The nanobody covered a patch on a bacterial DsrE family protein made up of the end of a helix, the strand following it, and a nearby loop leading into another strand. The structures and outcomes were all computed, so every effect on binding should be read as a prediction.

Target sequence: MSVLGKKLGILLSTPPAHPNFNHALRLAETALAKGVQVFLYCIDEAVAGVEQPRVQQLQARGVKLFACAYAARRRSLALEDHAVLAGLSVVSELVAGTDRFVSFN

Starting nanobody: QVQLVESGGALVQPGGSLRLSCAASGFISRFLDARWYRQAPGKEREWVAGMNLRTSLISYEDSVKGRFTISRDDARNTVYLQMNSLKPEDTAVYYCNVDRFFDYWGQGTQVTVSS

Predicted structure:
């Protein structure tokens, strides 16, 4: 990781079966390979994919992984060991605190 | 606040082994992830291995798979990197990282693999 690494924020709302779920993960993988600091926030239907091995491996590789606490609770998902549970106010922090922000809906 | 201290770096010959330690000043179970990175002179820091401290899911960078093993000892608040079959290209300063809401980094420990 370089001293001047860039920060990329990714907001993901689609379920694992949606093509945009795969596209968001591919972006995260490519950004990591280039030394970018990646923040991935799963909301709405995307919380169903947080436990997938591919997503958890991205977290192990240094992705900062957030999951919407409300969306997880509504779906009876216990994600506190798999991601940082957060509210939607974190989205504004990611927009303000990253060099690039991308949403996959 | 948590401090991390890496240790175990040394000069070893190719084919040798080392075990790196990352001792935390607080409970490592409070974090979600522990990771090892390395940085060779003139190169960018690169990820080596990572572990979810809650689920124990582990992942490795391709060039170290089968040679390096990440592990932890919760009682000692320590994360380890066992490095076997060391190669000259493994020469670097190795850093540990723990993460959840805030991430913390150690100062690094030098590993040199040379004849």
């Amino acid at each position: 990781m370089s001293v001047l690494g860039k920060k990329l924020g990714i907001l993901l709302s689609t379920p694992p079966a949606h093509p945009n779920f795969n596209h968001a993960l591919r972006l995260a993988e490519t950004a990591l390979a280039k030394g970018v600091q990646v923040f991935l926030y799963c909301i709405d239907e995307a919380v169903a994919g947080v436990e997938q091995p591919r997503v958890q491996q991205l977290q192990a590789r240094g992705v900062k992984l957030f999951a919407c606490a409300y969306a997880a609770r509504r779906r009876s998902l216990a994600l506190e060991d798999h991601a940082v549970l957060a509210g939607l106010s974190v989205v504004s922090e990611l927009v303000a605190g990253t060099d690039r922000f991308v949403s996959f809906n | 606040q948590v401090q991390l201290v890496e240790s175990g770096g040394a000069l070893v010959q190719p084919g040798g082994s080392l075990r790196l330690s990352c001792a935390a000043s607080g409970f490592i179970s409070r974090f979600l992830d522990a990771r090892w990175y390395r940085q060779a002179p003139g190169k960018e820091r690169e990820w080596v291995a990572g572990m979810n401290l809650r689920t124990s899911l582990i992942s490795y960078e391709d060039s170290v798979k089968g040679r390096f093993t990440i592990s932890r000892d919760d009682a000692r608040n320590t994360v380890y990197l066992q490095m076997n079959s060391l190669k000259p290209e493994d020469t670097a300063v190795y850093y540990c990282n723990v993460d959840r809401f805030f991430d913390y980094w150690g100062q690094g420990t030098q590993v040199t693999v040379s004849s």

Residues are numbered sequentially along each chain, without an antibody numbering scheme. Each mutant was made from and compared with the working design, the best obtained up to that point.

## G50I in CDR2

The G50I change was predicted to hurt binding severely. The binder's Gly50 had only grazed target Ala60, and with isoleucine no reliable pose emerged. A branched side chain probably needed more room than the site offered.

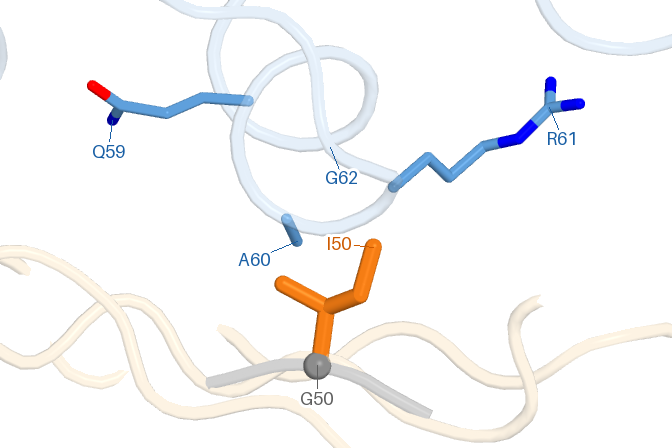
G50I is laid onto the earlier pose near target Ala60, with the old side chain gray, the new one orange and target residues blue. Dashes in these pictures mark polar contacts in a single prediction; only those that persist from model to model count as bonds in the text.

## R35N in CDR1

R35N made predicted binding much weaker. The binder's Arg35 had hydrogen-bonded to the backbone of target Gln59 and Ala60 and rested against Gly62. The mutant could not be placed with confidence, perhaps because asparagine is too short to reach that backbone.

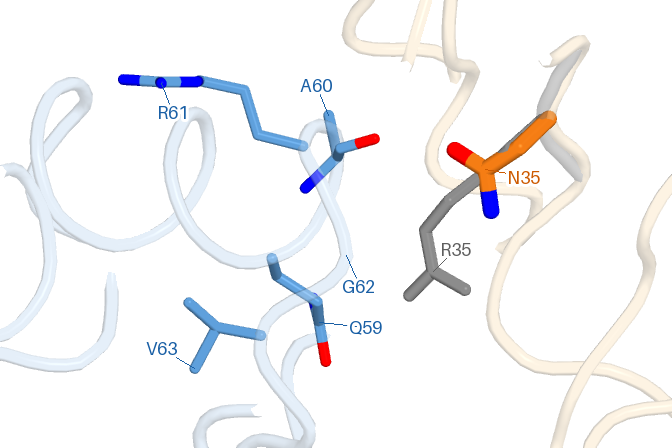
R35N is laid onto the earlier pose beside target Gln59, Ala60 and Gly62.

## R54I in CDR2

Against the working design, R54I was predicted to be far worse. The binder's Arg54 had lain against target Asp81 and formed a salt bridge with it. Isoleucine cannot pair with a carboxylate, which may explain why no dependable pose remained.

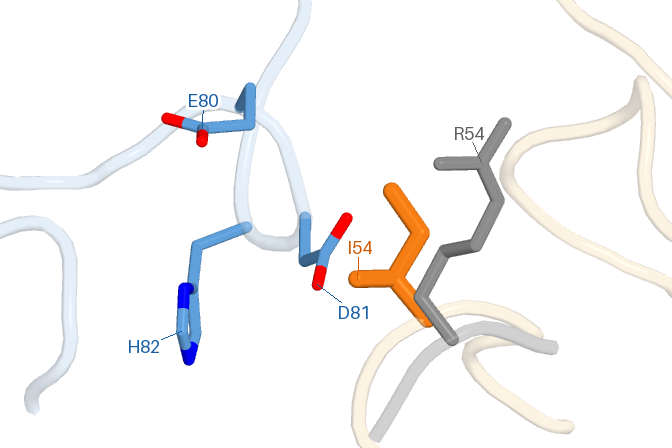
R54I is laid onto the earlier pose near target Glu80, Asp81 and His82.

## D33A in CDR1

In essence, D33A pushed predicted binding upward. The binder's Asp33 had touched target Gln59, whereas alanine kept no steady contact. Elsewhere, binder Asn52 gained a hydrogen bond to target Gln59, and binder Asp103 a salt bridge with target Lys64. Removing a charge from a partly enclosed site may have helped. This mutant became the working design.

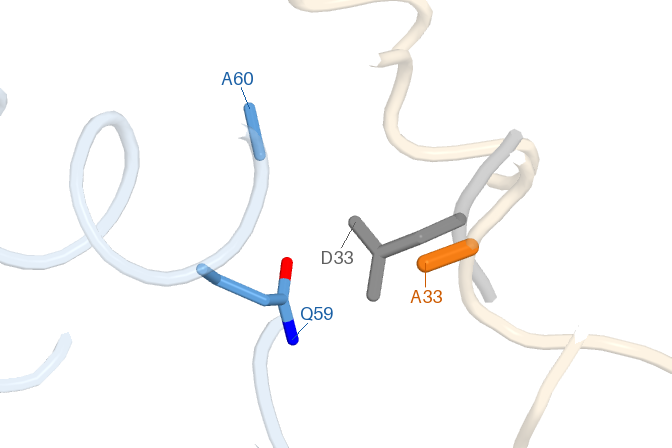
D33A is shown beside target Gln59 and Ala60.

## N52H in CDR2

The N52H change was expected to damage binding badly. The binder's Asn52 had hydrogen-bonded to target Gln59 and the backbone of Asp81, but histidine gave no credible pose. Its larger ring probably could not reproduce the geometry of the small amide.

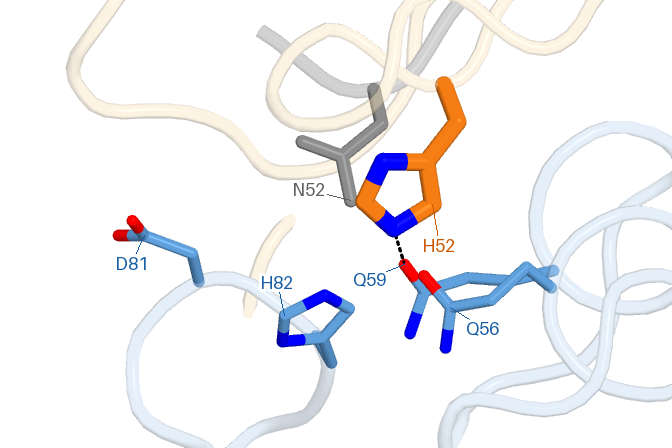
N52H is shown with target Gln56, Gln59, Asp81 and His82.

## L57R in CDR2

L57R made modelled binding weaker. The binder's Leu57 had packed against target Gln56 and Gln57, and arginine retained only Gln56. Binder Ser59 gained a hydrogen bond to target Gln57, and binder Phe101 reached target Val90, yet these evidently did not compensate. Leucine's compact, nonpolar shape may have suited the helix surface better.

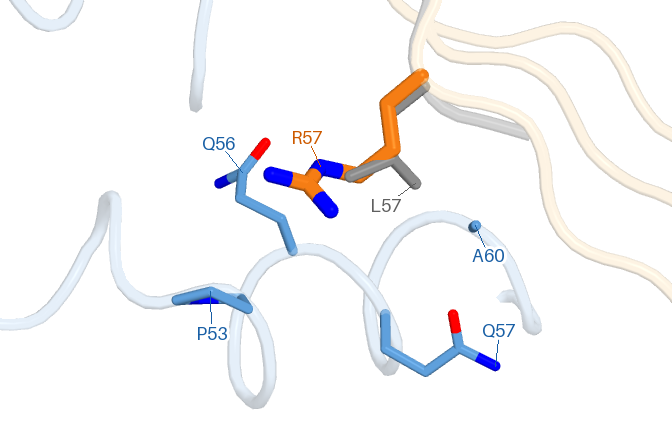
L57R is shown near target Gln56 and Gln57.

## D99Y in CDR3

Relative to the working design, D99Y was computed to be much worse. Tyrosine touched target Lys64, as the binder's Asp99 had, but binder Arg100 and Phe101 lost their backbone hydrogen bonds to that lysine. The bulky, uncharged ring probably shifted CDR3 away from the target strand.

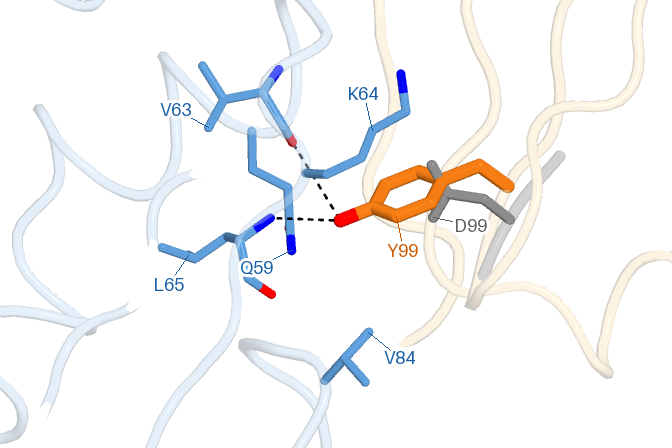
D99Y is shown with target Val63, Lys64 and Leu65.

## R54D in CDR2

R54D drove predicted binding sharply downward and left no trustworthy pose. The substitution replaced the binder's salt bridge to target Asp81 with a likely repulsion. Together with the isoleucine result, this suggested a need for positive charge here.

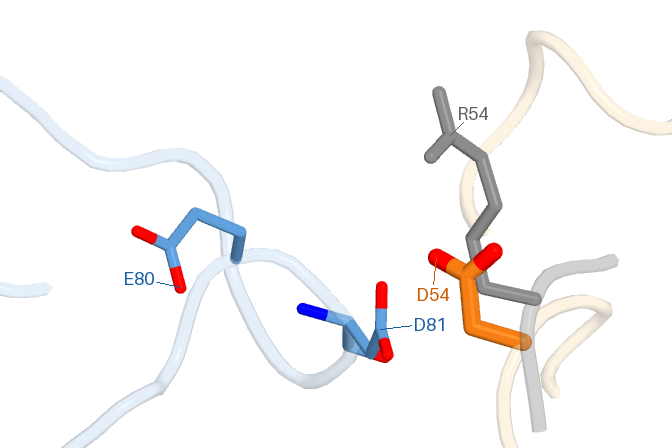
R54D is laid onto the earlier pose next to target Glu80 and Asp81.

## F101W in CDR3

The F101W change was predicted to help binding. Like the binder's Phe101, tryptophan formed a backbone hydrogen bond with target Lys64 and packed against Val84, but it also reached Ala86 and Val90. The larger ring plausibly covered more of this hydrophobic patch, and it was carried forward.

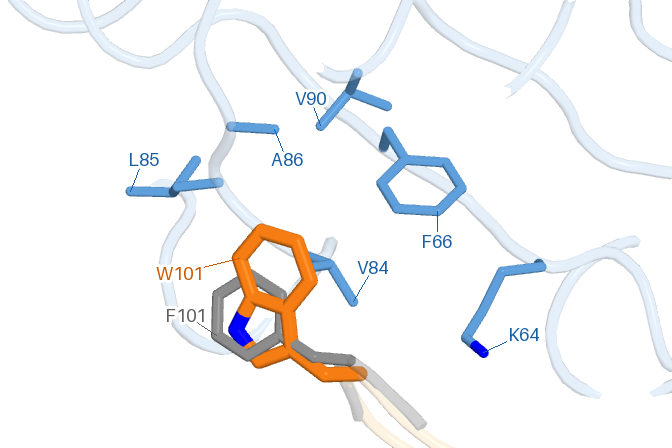
F101W is shown with target Lys64, Val84, Ala86 and Val90.

## A33M in CDR1

A33M made predicted binding stronger. Where the binder's Ala33 had no lasting contact, methionine lay against target Gln59 and Ala60. Binder Asp99 gained a salt bridge with target Lys64, and binder Trp101 reached target Phe66. Meanwhile, binder Leu32 lost contact with target Gln59 and His82, and binder Asn52 lost its hydrogen bond to Gln59. Methionine apparently filled the space without restoring the original charge, and it joined the working design.

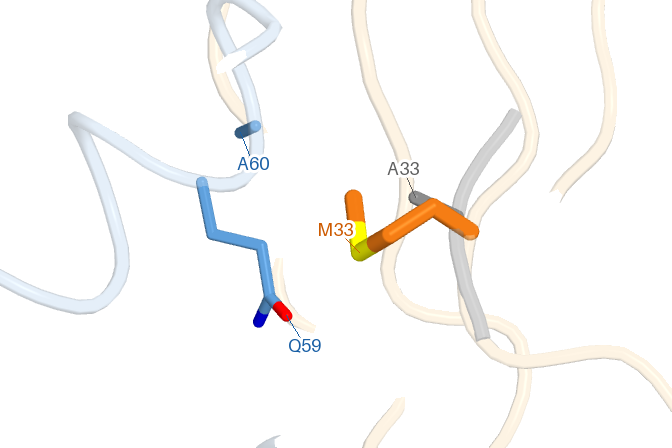
A33M is shown beside target Gln59 and Ala60.

## L32N in CDR1

Compared with the working design, L32N was predicted to be worse. The binder's Leu32 had packed against target Asp81 and Ala83, whereas asparagine merely brushed Ala83 and Val84. Binder Arg100 also lost a hydrogen bond to the backbone of target Glu80, although binder Asp103 gained a salt bridge with target Lys64. Losing nonpolar packing was the likely cost.

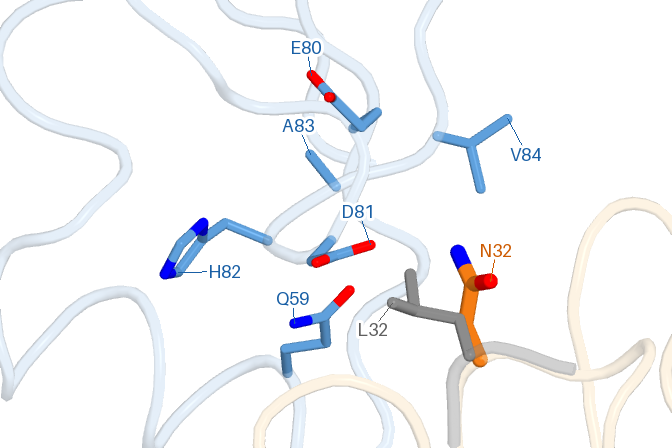
L32N is shown with target Asp81, Ala83 and Val84.

## R100K in CDR3

R100K left predicted binding essentially unmoved and was not adopted. Lysine kept the backbone hydrogen bond that the binder's Arg100 made with target Lys64, but lost the bond to the backbone of Glu80. That second interaction therefore seemed dispensable.

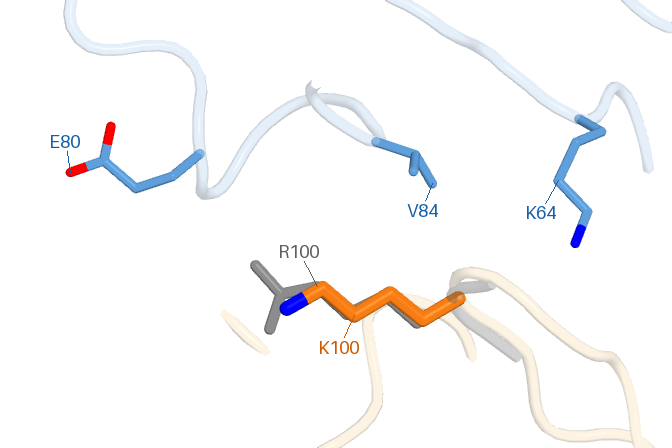
R100K is shown with target Lys64, Glu80 and Val84.

## G50S in CDR2

The G50S change was roughly neutral for modelled binding, so the binder kept Gly50. Serine turned a glancing contact with target Ala60 into packing and a hydrogen bond to its backbone, while binder Ser59 bonded to target Gln57. A small side chain evidently fitted, but the contacts did not explain the lack of benefit.

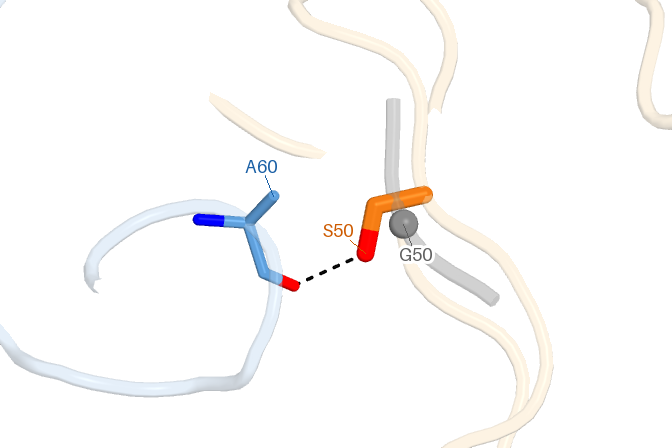
G50S is shown beside target Ala60.

## G50K in CDR2

G50K made predicted binding far weaker. With lysine replacing the binder's glycine beside target Ala60, no convincing pose was found. Since serine was tolerated and isoleucine was not, size was the most likely constraint.

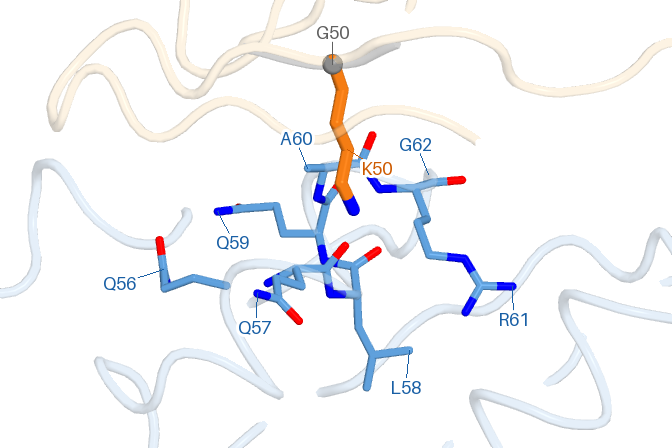
G50K is laid onto the earlier pose near target Gln56 through Gly62.

## D103E in CDR3

D103E was predicted to be about equivalent to the working design and was not retained. The binder's Asp103 had only skimmed target Lys64, and glutamate instead skimmed Gln37. Both acids appeared to sit at the margin of the interface.

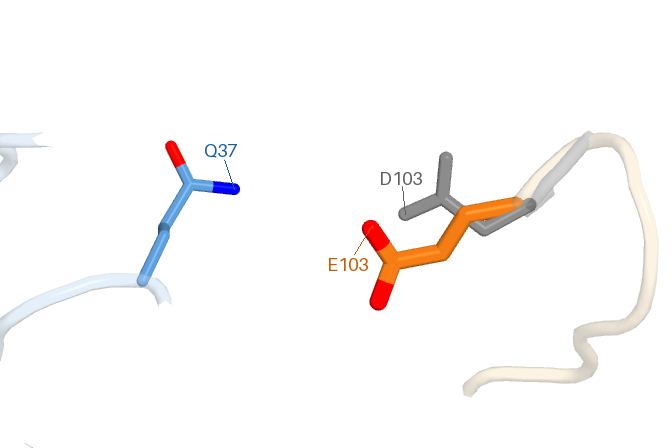
D103E is shown near target Gln37.

## R100P in CDR3

R100P pushed expected binding steeply downward. Proline lost the hydrogen bonds of the binder's Arg100 to target Lys64 and Glu80, and only grazed Lys64 and Val84. Binder Asp99 lost its salt bridge, and binder Trp101 lost its bond to Lys64 and its packing on Val84. Binder Arg35 and Arg54 gained bonds to the backbone of target Val63 and Glu80, respectively, but Arg35 also approached the like charge of Lys64. Proline lacks an amide hydrogen and restricts the backbone, which probably disrupted the pairing of CDR3 with the target.

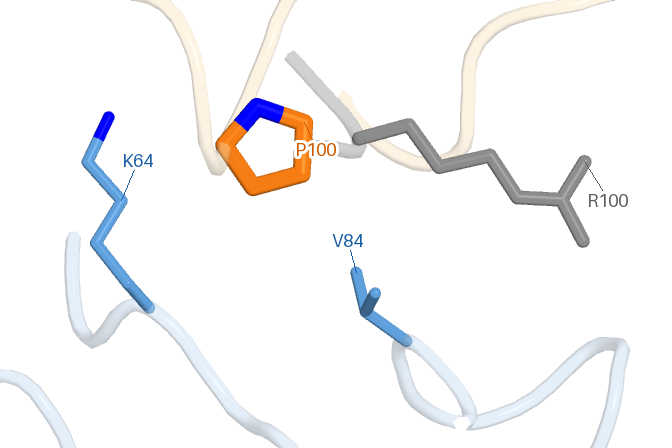
R100P is shown near target Lys64 and Val84, with the old binder laid onto the new pose.

## W101F in CDR3

The W101F change was predicted to be about neutral for binding, and the binder kept Trp101. Phenylalanine preserved the backbone bond to target Lys64 and the packing on Phe66 and Val90, but lost Val84 and Ala86. Binder Ser59 gained a hydrogen bond to target Gln57. Tryptophan's earlier advantage may thus have depended on context, since binder Met33 had arrived in the meantime.

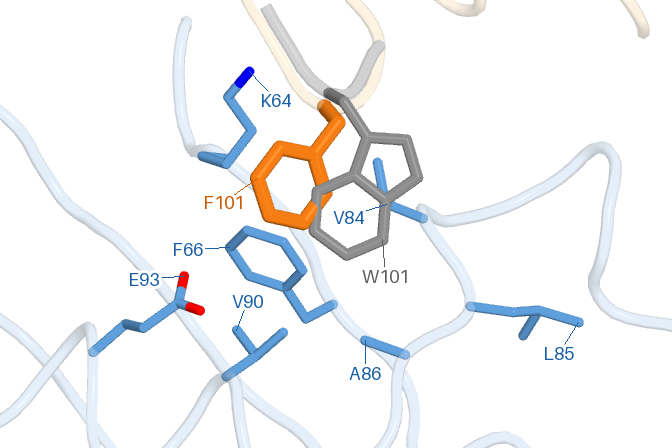
W101F is shown with target Phe66, Val84, Ala86 and Val90.

## R100H in CDR3

R100H made little difference to predicted binding and was not kept. Histidine preserved the binder's backbone bond to target Lys64 and lost the bond to the backbone of Glu80, which binder Arg54 took up. Alongside the lysine and proline results, this suggested that the backbone mattered more here than the side chain.

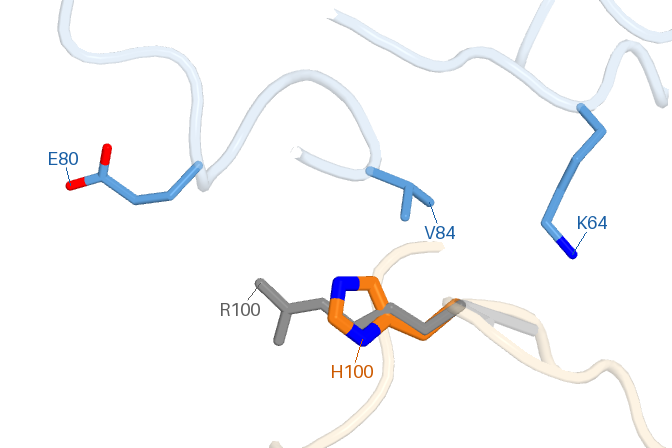
R100H is shown with target Lys64, Glu80 and Val84.

## The resulting design and the target's preferences

The best design carried D33M and F101W relative to the start. It was predicted to bind far better than the starting nanobody, with a confidently modelled interface.

Final nanobody: QVQLVESGGALVQPGGSLRLSCAASGFISRFLMARWYRQAPGKEREWVAGMNLRTSLISYEDSVKGRFTISRDDARNTVYLQMNSLKPEDTAVYYCNVDRWFDYWGQGTQVTVSS

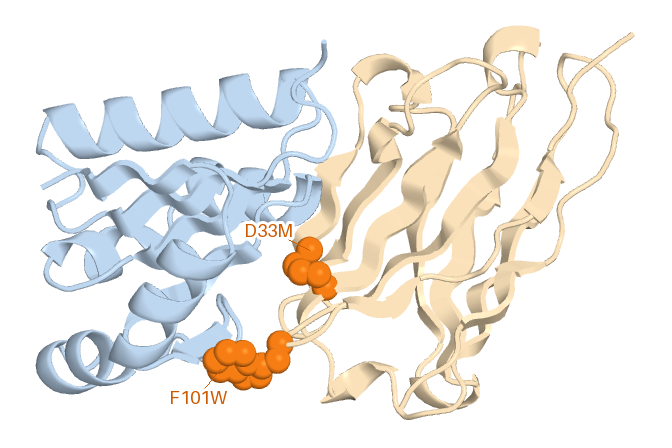
The whole final complex is shown with the target pale blue, the binder pale orange and the side chains that differ from the start as orange spheres.

At the target's helix end, around Gln59 and Ala60, the predictions favored a long hydrogen-bond donor at binder position 35, uncharged methionine at 33, and glycine or serine at 50. Binder Trp47 also bonded to the backbone there, although it was never varied. Around target Asp81, they favored arginine at binder position 54, asparagine at 52 and nonpolar leucine at 32. Along target Lys64, they favored aspartate at binder position 99, an undisturbed backbone at 100 and 101, and an aromatic ring at 101 facing the hydrophobic patch around Phe66 and Val90. The side chains at binder positions 100 and 103 allowed some latitude.

In the binder, the predictions argued against large side chains at 50, histidine at 52, tyrosine at 99 and proline at 100. They also disfavored shortening Arg35, removing or reversing the charge of Arg54, placing aspartate at 33, and exchanging Leu32 or Leu57 for the polar residues tried.